# An antibody Fv against a bacterial HTH cro/C1-type protein

The starting design is an antibody Fv modelled against a bacterial HTH cro/C1-type domain-containing protein. Its heavy chain sits mainly on a helix near the target's N-terminus, and its light chain on the neighbouring strands and loops.

Target: MKVVNYIKEIRLSRGITQVKMAEDLQVTRQTINAIEKNKYNPSLELALKLIDYFDVPIDELFILKGDDE

Starting design: VH: EVQLVQSGAEVKKPGESLKISCKGSGYSFILNIFGWVRQMPGKGLEWMGMIYIDESDTRYSPSFQGQVTISADKSITTAYLQWSSLKASDTAMYYCARIEFIDYTLVLYPWGQGTLVTVSS VL: DIVMTQTPLSSPVTLGQPASISCRSSQSILSSRYDRFLSWLQQRPGQPPRLLIYKVSNRLSGVPDRFSGSGAGTDFTLKISRVEAEDVGVYYCMQGLATLFTFGGGTKVEIK

Computed backbone of the complex, before any changes:
């Protein structure tokens, strides 16, 4: 199972920079970039903050994808 | 209204390089994401990959990873598709499409007019 | 990769009669979550593809209401209630999960 996120798409569609988002969430820009590139998943705390930050349902921001062969 | 204008048709020989373009114009929204789609003669559509132009972030289909290069020049809102060494099997129509994020889903809208690439010996 | 399988490959129809096109996705785990990434494209002869329907059933502005989409999970349907001459072309389903778009093989709608 793999987590897919649409953080980059949502952030860009709202005109938010990685720097602004990092400031608002009190994380580094590098953390935002790594999550957007699917290098690792956010912590549960950060995921909940992202849901609140964008004001979207969890299943619109994060998708659990099954493994393809 | 956003329009995508692609470069003109190309006739090439195997082994030659090629770079084709897709320029976005008109009223632009914040999201500048361009994708490339191949349609071989008489066949269906195949996803090649995409680029977030403003951040030069490129995502390739596994089938095309290492086969082509997708790049962009954000100053002129243009995406590129590039081959270092064409093969006869690269003969196809190549479409660009803008990726829109609408109602929490990604769609391909609008589409460019297509660029026909013919590779023959 | 998610594989999209369309049936039929060809759908000859009489003008004014309905047409129905099926699309099935290979990915079944949490299948209700994948339905919102399902779109339908139309490609008229000699033209680029164009978006008709996104998010399973939402018609893009300017698309006639004779086009309707439905389905859930792994099974989706495009219906044309009354086929017109301008509806001739190839129809593709498409999904865009994880920014990796995949297309069905296409269904040719033609007038018989």
């Amino acid at each position: 199972m793999k987590v897919v996120n649409y953080i980059k798409e949502i952030r860009l569609s709202r005109g938010i920079t990685q720097v602004k988002m990092a400031e608002d969430l009190q994380v580094t820009r590098q953390t935002i970039n790594a999550i957007e590139k699917n290098k690792y998943n956010p912590s549960l705390e950060l995921a909940l903050k992202l849901i609140d930050y964008f004001d979207v349902p969890i299943d619109e921001l994060f998708i659990l994808k099954g493994d393809d062969e | 209204e956003v329009q995508l204008v692609q470069s003109g048709a190309e006739v090439k020989k195997p082994g030659e390089s090629l770079k084709i373009s897709c320029k976005g114009s008109g009223y632009s929204f914040i999201l500048n994401i361009f994708g490339w789609v191949r349609q071989m003669p008489g066949k269906g559509l195949e996803w090649m990959g995409m680029i977030y132009i403003d951040e030069s972030d490129t995502r390739y289909s596994p089938s095309f990873q290492g086969q082509v290069t997708i790049s962009a020049d954000k100053s002129i809102t243009t995406a590129y598709l590039q081959w270092s060494s064409l093969k006869a099997s690269d003969t196809a129509m190549y479409y660009c499409a803008r990726i829109e994020f609408i109602d929490y889903t990604l769609v391909l809208y609008p589409w460019g007019q297509g660029t026909l690439v013919t590779v023959s010996s | 990769d998610i594989v999209m399988t369309q049936t039929p490959l060809s759908s000859p129809v009489t003008l004014g009669q309905p047409a129905s096109i099926s699309c099935r996705s290979s990915q079944s785990i949490l299948s209700s979550r994948y339905d919102r990434f399902l779109s339908w494209l139309q490609q008229r002869p000699g033209q680029p593809p164009r978006l008709l329907i996104y998010k399973v059933s939402n018609r893009l502005s300017g698309v006639p209401d004779r086009f309707s989409g439905s389905g859930a999970g792994t099974d989706f349907t495009l219906k044309i209630s009354r086929v017109e001459a301008e509806d001739v072309g190839v129809y593709y389903c498409m999904q865009g999960l994880a920014t990796l778009f995949t297309f069905g093989g296409g269904t040719k709608v033609e007038i018989k």

Heavy Tyr52 and Phe101 together cover target Tyr6, Lys8, Glu9, Ile10 and Leu12, while light Phe37 and Leu97 meet target Ile63. Numbering is sequential along each chain, not an antibody scheme. All structures and binding effects here are computed, and none is measured. Each round starts from the baseline, the best design so far.

## Heavy CDR2 and the light loops

Problem: Would you keep or drop a variant changing heavy glutamate 55 to aspartate and threonine 105 to valine?

Solution: Keep it; predicted binding improves, making it the baseline. The shorter acid keeps its salt bridge to target Lys8 and loses the one to Arg11, but no longer sits near Glu36, which may ease repulsion. Heavy 105 makes no lasting contact either way, though it may contribute.

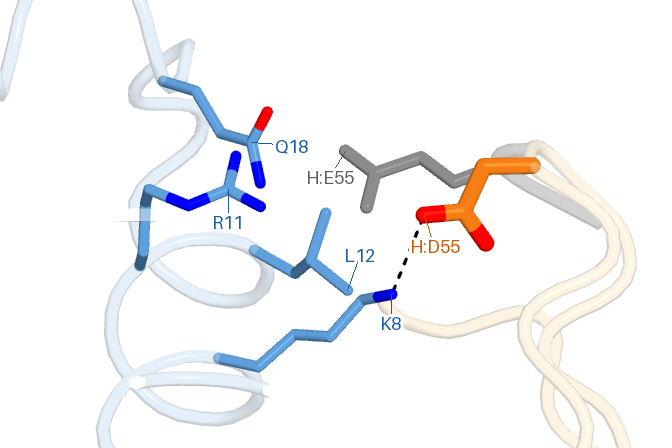
Heavy glutamate 55 to aspartate, with the old side chain gray, the new orange, and target Lys8 and Arg11 blue. Each close-up shows one of several predicted models, with close polar atoms joined by dashes; some don't hold up in repeat predictions, and the text doesn't count them.

Problem: Would modelled binding be better or worse after changing light alanine 98 to glycine and leucine 100 to glutamine?

Solution: Better, by prediction, and both changes carry forward. Glycine keeps the backbone hydrogen bond to target Tyr6 but gives up Val4, and glutamine loses a faint touch on Lys65. Light Arg33 gains a salt bridge to target Asp59, perhaps because the loops settle differently.

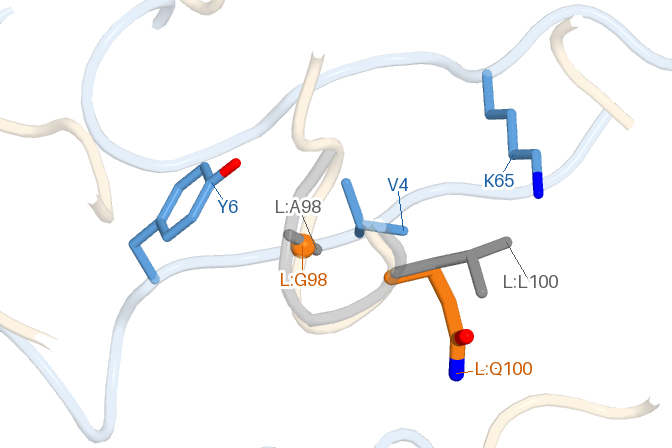
Light alanine 98 to glycine and leucine 100 to glutamine, beside target Val4, Tyr6 and Lys65.

Problem: Is any binding benefit expected from changing light arginine 36 to threonine and threonine 99 to isoleucine?

Solution: None; the pair is a large predicted liability. The arginine had hydrogen-bonded to the backbone of target Asp59, while light Thr99 only grazed target Glu9. The variant cannot be placed reliably, so the cause is unclear.

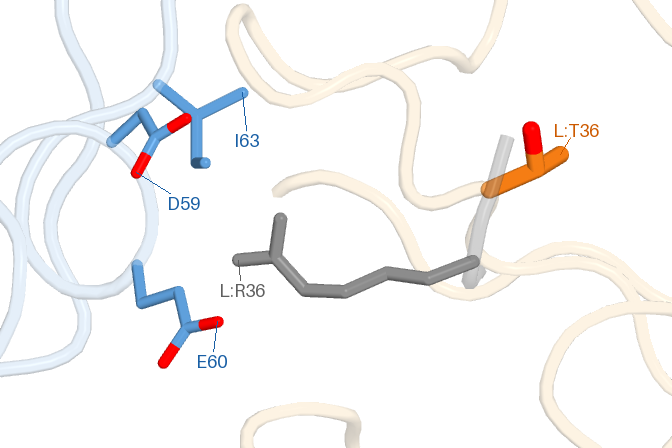
Light arginine 36 to threonine, beside target Asp59, Glu60 and Ile63.

## Heavy CDR1, heavy CDR3 and their light neighbours

Problem: Would predicted binding suffer on changing heavy serine 28 to threonine, phenylalanine 34 to valine, phenylalanine 101 to leucine and tyrosine 104 to glycine?

Solution: No, modelled binding improves, and all four join the baseline. Leucine covers target Tyr6, Glu9 and Ile10 as phenylalanine did, while glycine gives up tyrosine's packing on Ile10, Val56 and Glu60. Heavy 28 and 34 stay off the interface. The pose shifts: heavy Asn32 replaces Leu31 against target Leu12, and light Arg36 replaces Arg33 in bridging to target Asp59. Less bulk may allow a better fit.

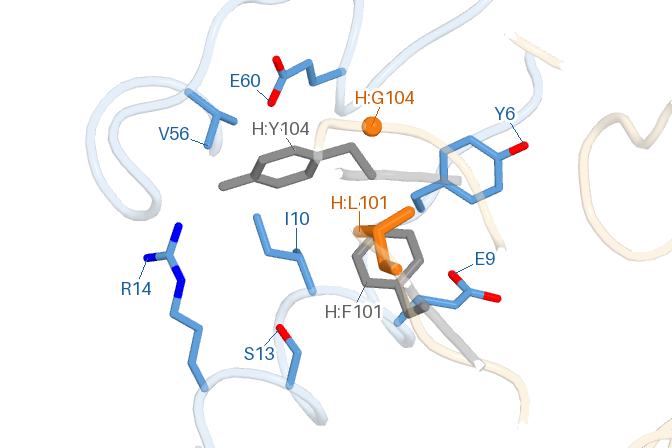
Heavy phenylalanine 101 to leucine and tyrosine 104 to glycine, beside target Tyr6, Ile10 and Glu60.

Problem: Would you keep or drop heavy asparagine 32 to arginine with light leucine 97 to arginine?

Solution: Drop it; predicted binding suffers. Heavy 32 holds target Leu12 as before. Light Arg97 gains a salt bridge to target Glu69 but leaves Val4 and Lys65, and light Tyr34 loses its contacts too. The new charge pair may not repay the lost packing.

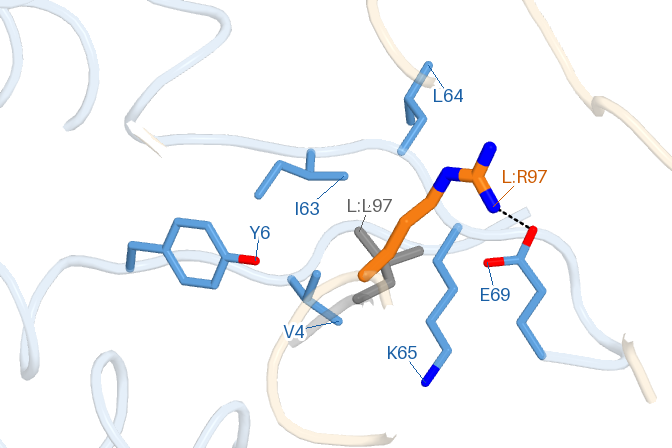
Light leucine 97 to arginine, beside target Val4, Ile63, Lys65 and Glu69.

Problem: Is computed binding better or worse after heavy leucine 101 to phenylalanine and glycine 104 to tyrosine, plus light tyrosine 34 to isoleucine and arginine 36 to serine?

Solution: Worse, the prediction suggests. The restored aromatics regain their earlier packing, but the pose shifts and the two light positions let go of target Lys65, Gly66 and Asp59. Either pair could be responsible.

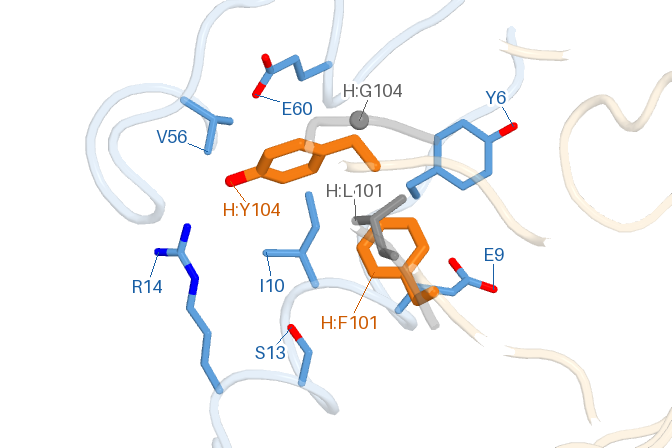
Heavy leucine 101 to phenylalanine and glycine 104 to tyrosine, beside target Tyr6, Ile10 and Val56.

## The loops around target Tyr6

Problem: Does predicted binding benefit from light glycine 96 to tyrosine and glycine 98 to isoleucine?

Solution: No, the computed penalty is large. Tyrosine rests on target Tyr6 and isoleucine on Val4 and Lys65, but the backbone hydrogen bond to Tyr6 disappears. Heavy Leu101 also leaves target Tyr6 and Glu9, suggesting that the added bulk displaces central contacts.

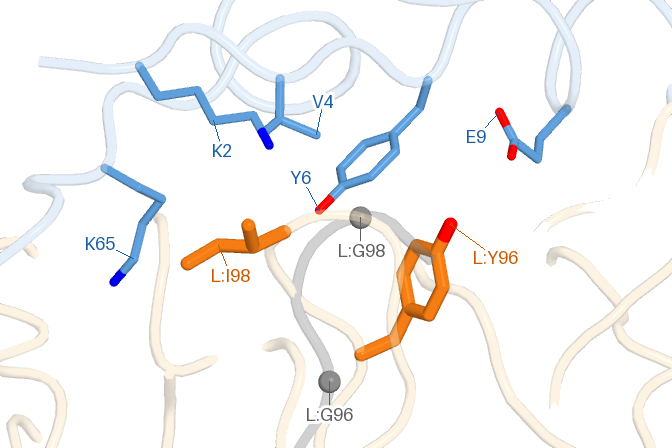
Light glycine 96 to tyrosine and glycine 98 to isoleucine, beside target Val4, Tyr6 and Lys65.

Problem: Would modelled binding suffer with heavy asparagine 32 to leucine and glycine 104 to histidine, plus light tyrosine 34 to aspartate and threonine 99 to arginine?

Solution: Yes, it is expected to suffer greatly. Histidine hydrogen-bonds to target Glu60, and arginine engages Asn5, Tyr6 and Glu9. However, the pose moves, heavy 32 loses target Leu12, and light 34 loses target Lys65 and Gly66. The new polar contacts apparently cannot compensate.

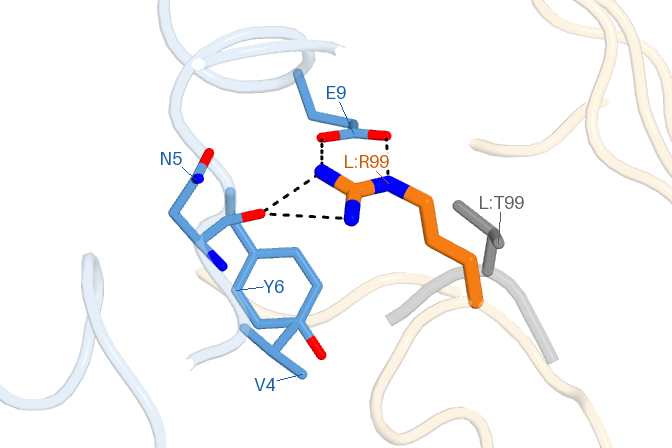
Light threonine 99 to arginine, beside target Asn5, Tyr6 and Glu9.

Problem: Would you keep or drop light arginine 36 to serine with light phenylalanine 37 to arginine?

Solution: Either way; predicted binding is about the same, so the baseline stands. Serine loses target Asp59, but the new arginine bonds to that residue's backbone while still lying against Tyr6. One arginine may be standing in for the other.

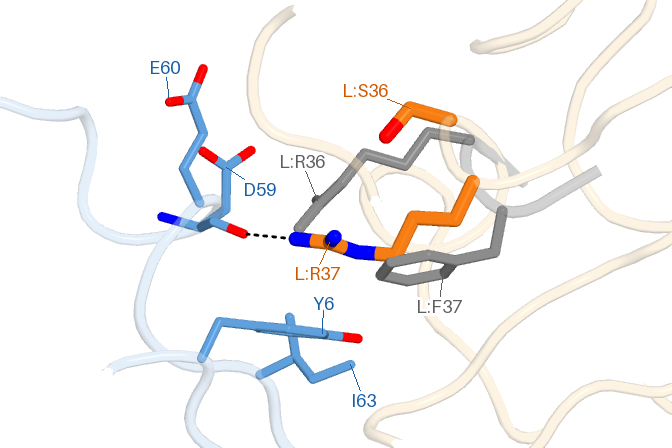
Light arginine 36 to serine and phenylalanine 37 to arginine, beside target Tyr6 and Asp59.

## Heavy CDR2 on the target helix

Problem: Is the Fv predicted to bind better or worse after heavy tyrosine 52 to tryptophan, aspartate 57 to serine and leucine 101 to valine, plus light glycine 98 to arginine?

Solution: Far worse, as modelled. No dependable pose emerges. The changes remove an acid paired with target Lys8 and alter residues facing Tyr6 and Glu9, so none can be singled out.

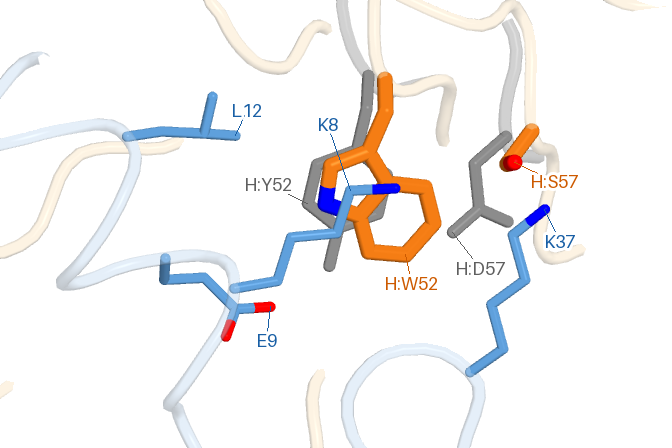
Heavy tyrosine 52 to tryptophan and aspartate 57 to serine, overlaid on the baseline pose beside target Lys8, Glu9 and Lys37.

Problem: Is there any benefit from heavy tyrosine 52 to phenylalanine with light glycine 98 to alanine?

Solution: None; predicted binding falls steeply. Phenylalanine still lies against target Lys8, Glu9 and Leu12 but lacks the hydroxyl for bonding to Glu9. Alanine keeps the backbone bond to target Tyr6 and regains Val4. The missing hydroxyl is a plausible cause, though it is not tested alone, and light Tyr34, Arg36 and Leu97 also lose contacts.

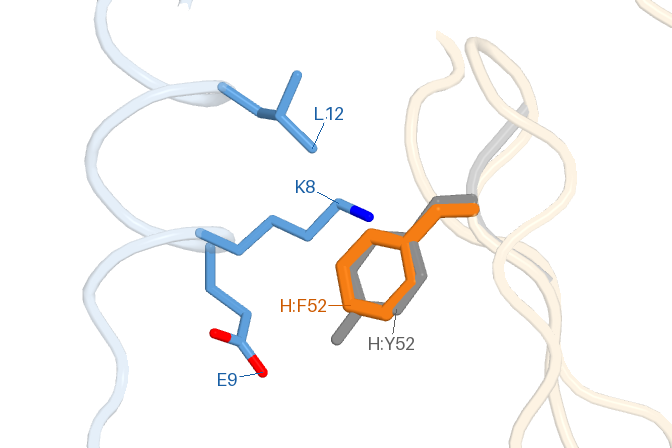
Heavy tyrosine 52 to phenylalanine, beside target Lys8, Glu9 and Leu12.

Problem: If a round changes heavy tyrosine 52 to isoleucine, aspartate 103 to histidine and glycine 104 to lysine, plus light glutamine 27 to threonine, is binding expected to suffer?

Solution: Yes, severely in the prediction, and the pose is uncertain. Of the replaced residues, only the tyrosine had more than a glancing contact, making its loss the likeliest cause.

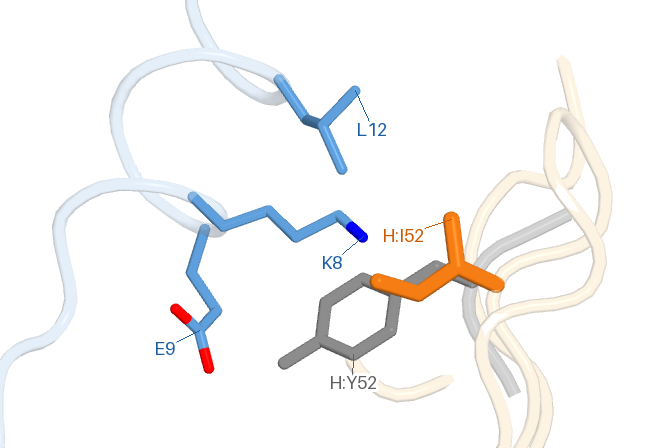
Heavy tyrosine 52 to isoleucine, beside target Lys8, Glu9 and Leu12.

Problem: Would you keep or drop heavy tyrosine 52 to aspartate and aspartate 57 to glycine, with light tyrosine 34 to isoleucine and glycine 98 to leucine?

Solution: Drop it; computed binding is far weaker, with no trustworthy placement. Every replaced residue had contacted the target, and an acid at heavy 52 might also repel target Glu9.

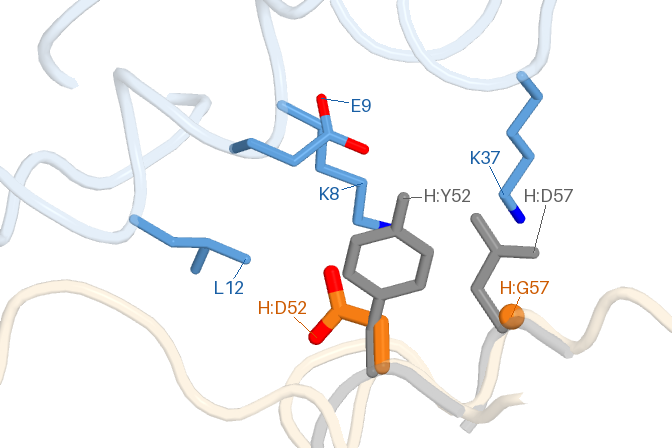
Heavy tyrosine 52 to aspartate and aspartate 57 to glycine, overlaid on the baseline pose beside target Lys8, Glu9 and Lys37.

## Around target Glu36, Asp59 and Glu60

Problem: Is modelled binding better or worse after heavy asparagine 32 to serine, aspartate 54 to asparagine and aspartate 103 to lysine, plus light arginine 36 to proline?

Solution: Worse, by prediction. Serine loses target Leu12, and proline loses the hydrogen bond and salt bridge to Asp59. Lysine only brushes target Glu60, and heavy Asn54 makes no lasting contact, so neither seems to offset the losses.

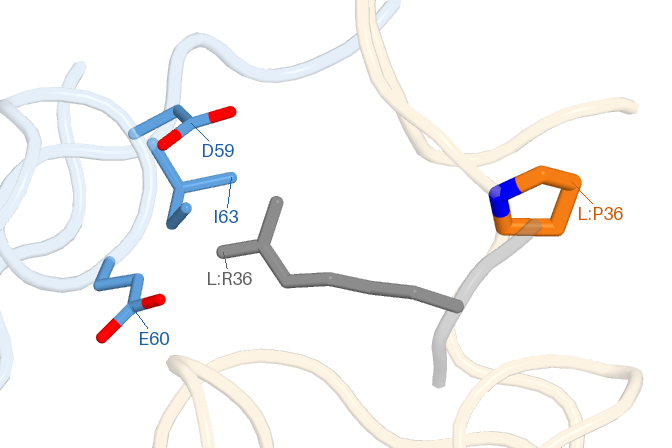
Light arginine 36 to proline, beside target Asp59, Glu60 and Ile63.

Problem: Does any benefit come from heavy tyrosine 52 to leucine and arginine 59 to tyrosine, with light tyrosine 34 to leucine and arginine 36 to serine?

Solution: No, this is a major predicted liability. The old side chains hydrogen-bonded to target Glu9 and the backbones of Glu36, Gly66 and Asp59, respectively. Losing them together may explain why no convincing pose appears.

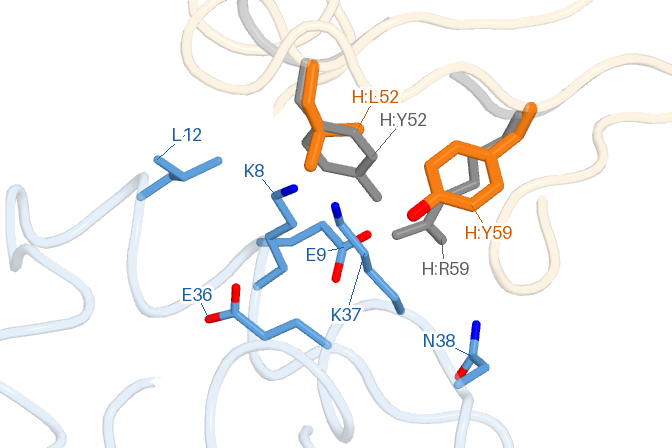
Heavy tyrosine 52 to leucine and arginine 59 to tyrosine, overlaid on the baseline pose beside target Lys8, Glu9 and Glu36.

Problem: Would computed binding suffer with heavy phenylalanine 29 to serine, aspartate 103 to glycine and glycine 104 to tyrosine, plus light leucine 60 to phenylalanine?

Solution: Yes, it is expected to weaken. Tyrosine packs against target Ile10, Val56 and Glu60 and bonds to Arg14, while the other new residues make no stable contact. Yet heavy Asn32 and Leu101 lose packing on target Leu12 and Tyr6, and light Arg36 loses its salt bridge. The ring may gain contacts at their expense.

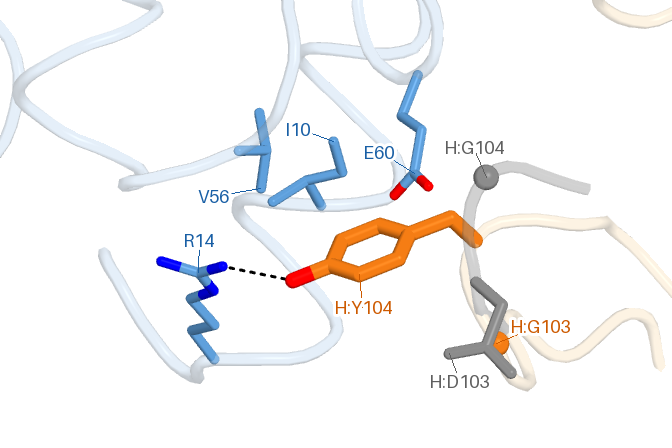
Heavy glycine 104 to tyrosine and aspartate 103 to glycine, beside target Ile10, Arg14, Val56 and Glu60.

## The whole interface

The best design combines the changes of rounds 1, 2 and 4. It is predicted to bind far better than the start, with a confidently modelled interface.

Final design: VH: EVQLVQSGAEVKKPGESLKISCKGSGYTFILNIVGWVRQMPGKGLEWMGMIYIDDSDTRYSPSFQGQVTISADKSITTAYLQWSSLKASDTAMYYCARIELIDGVLVLYPWGQGTLVTVSS VL: DIVMTQTPLSSPVTLGQPASISCRSSQSILSSRYDRFLSWLQQRPGQPPRLLIYKVSNRLSGVPDRFSGSGAGTDFTLKISRVEAEDVGVYYCMQGLGTQFTFGGGTKVEIK

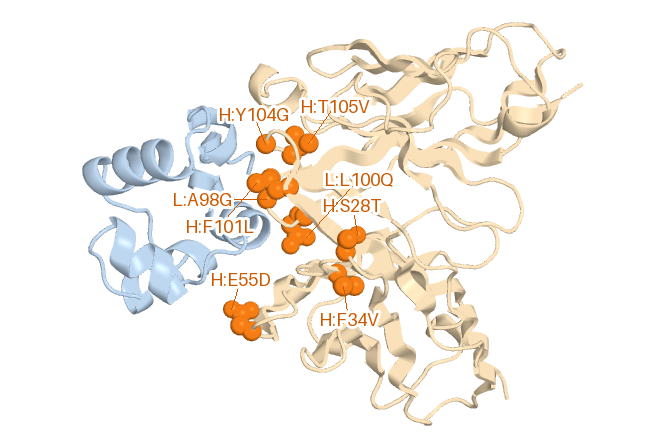
The final complex, with the target pale blue, the binder pale orange and side chains that differ from the start as orange spheres.

On the heavy chain, the predictions favor tyrosine at 52, offering a ring to the helix and a hydroxyl to target Glu9; every variant replacing it fares far worse, though always alongside other changes. They also favor acids at heavy 55 and 57 for target Lys8, heavy Asn32 for target Leu12, and leucines at heavy 101 and 106 over target Tyr6 and Glu9.

On the light chain, they favor Tyr34 against target Lys65 and Gly66, an arginine within reach of target Asp59, hydrophobic Leu97 on the target's strands, and a small residue at 98, preferably glycine, whose backbone bonds to target Tyr6. They argue against bulk at heavy 104 or light 96 and 98, and against new salt bridges that come at the cost of existing packing.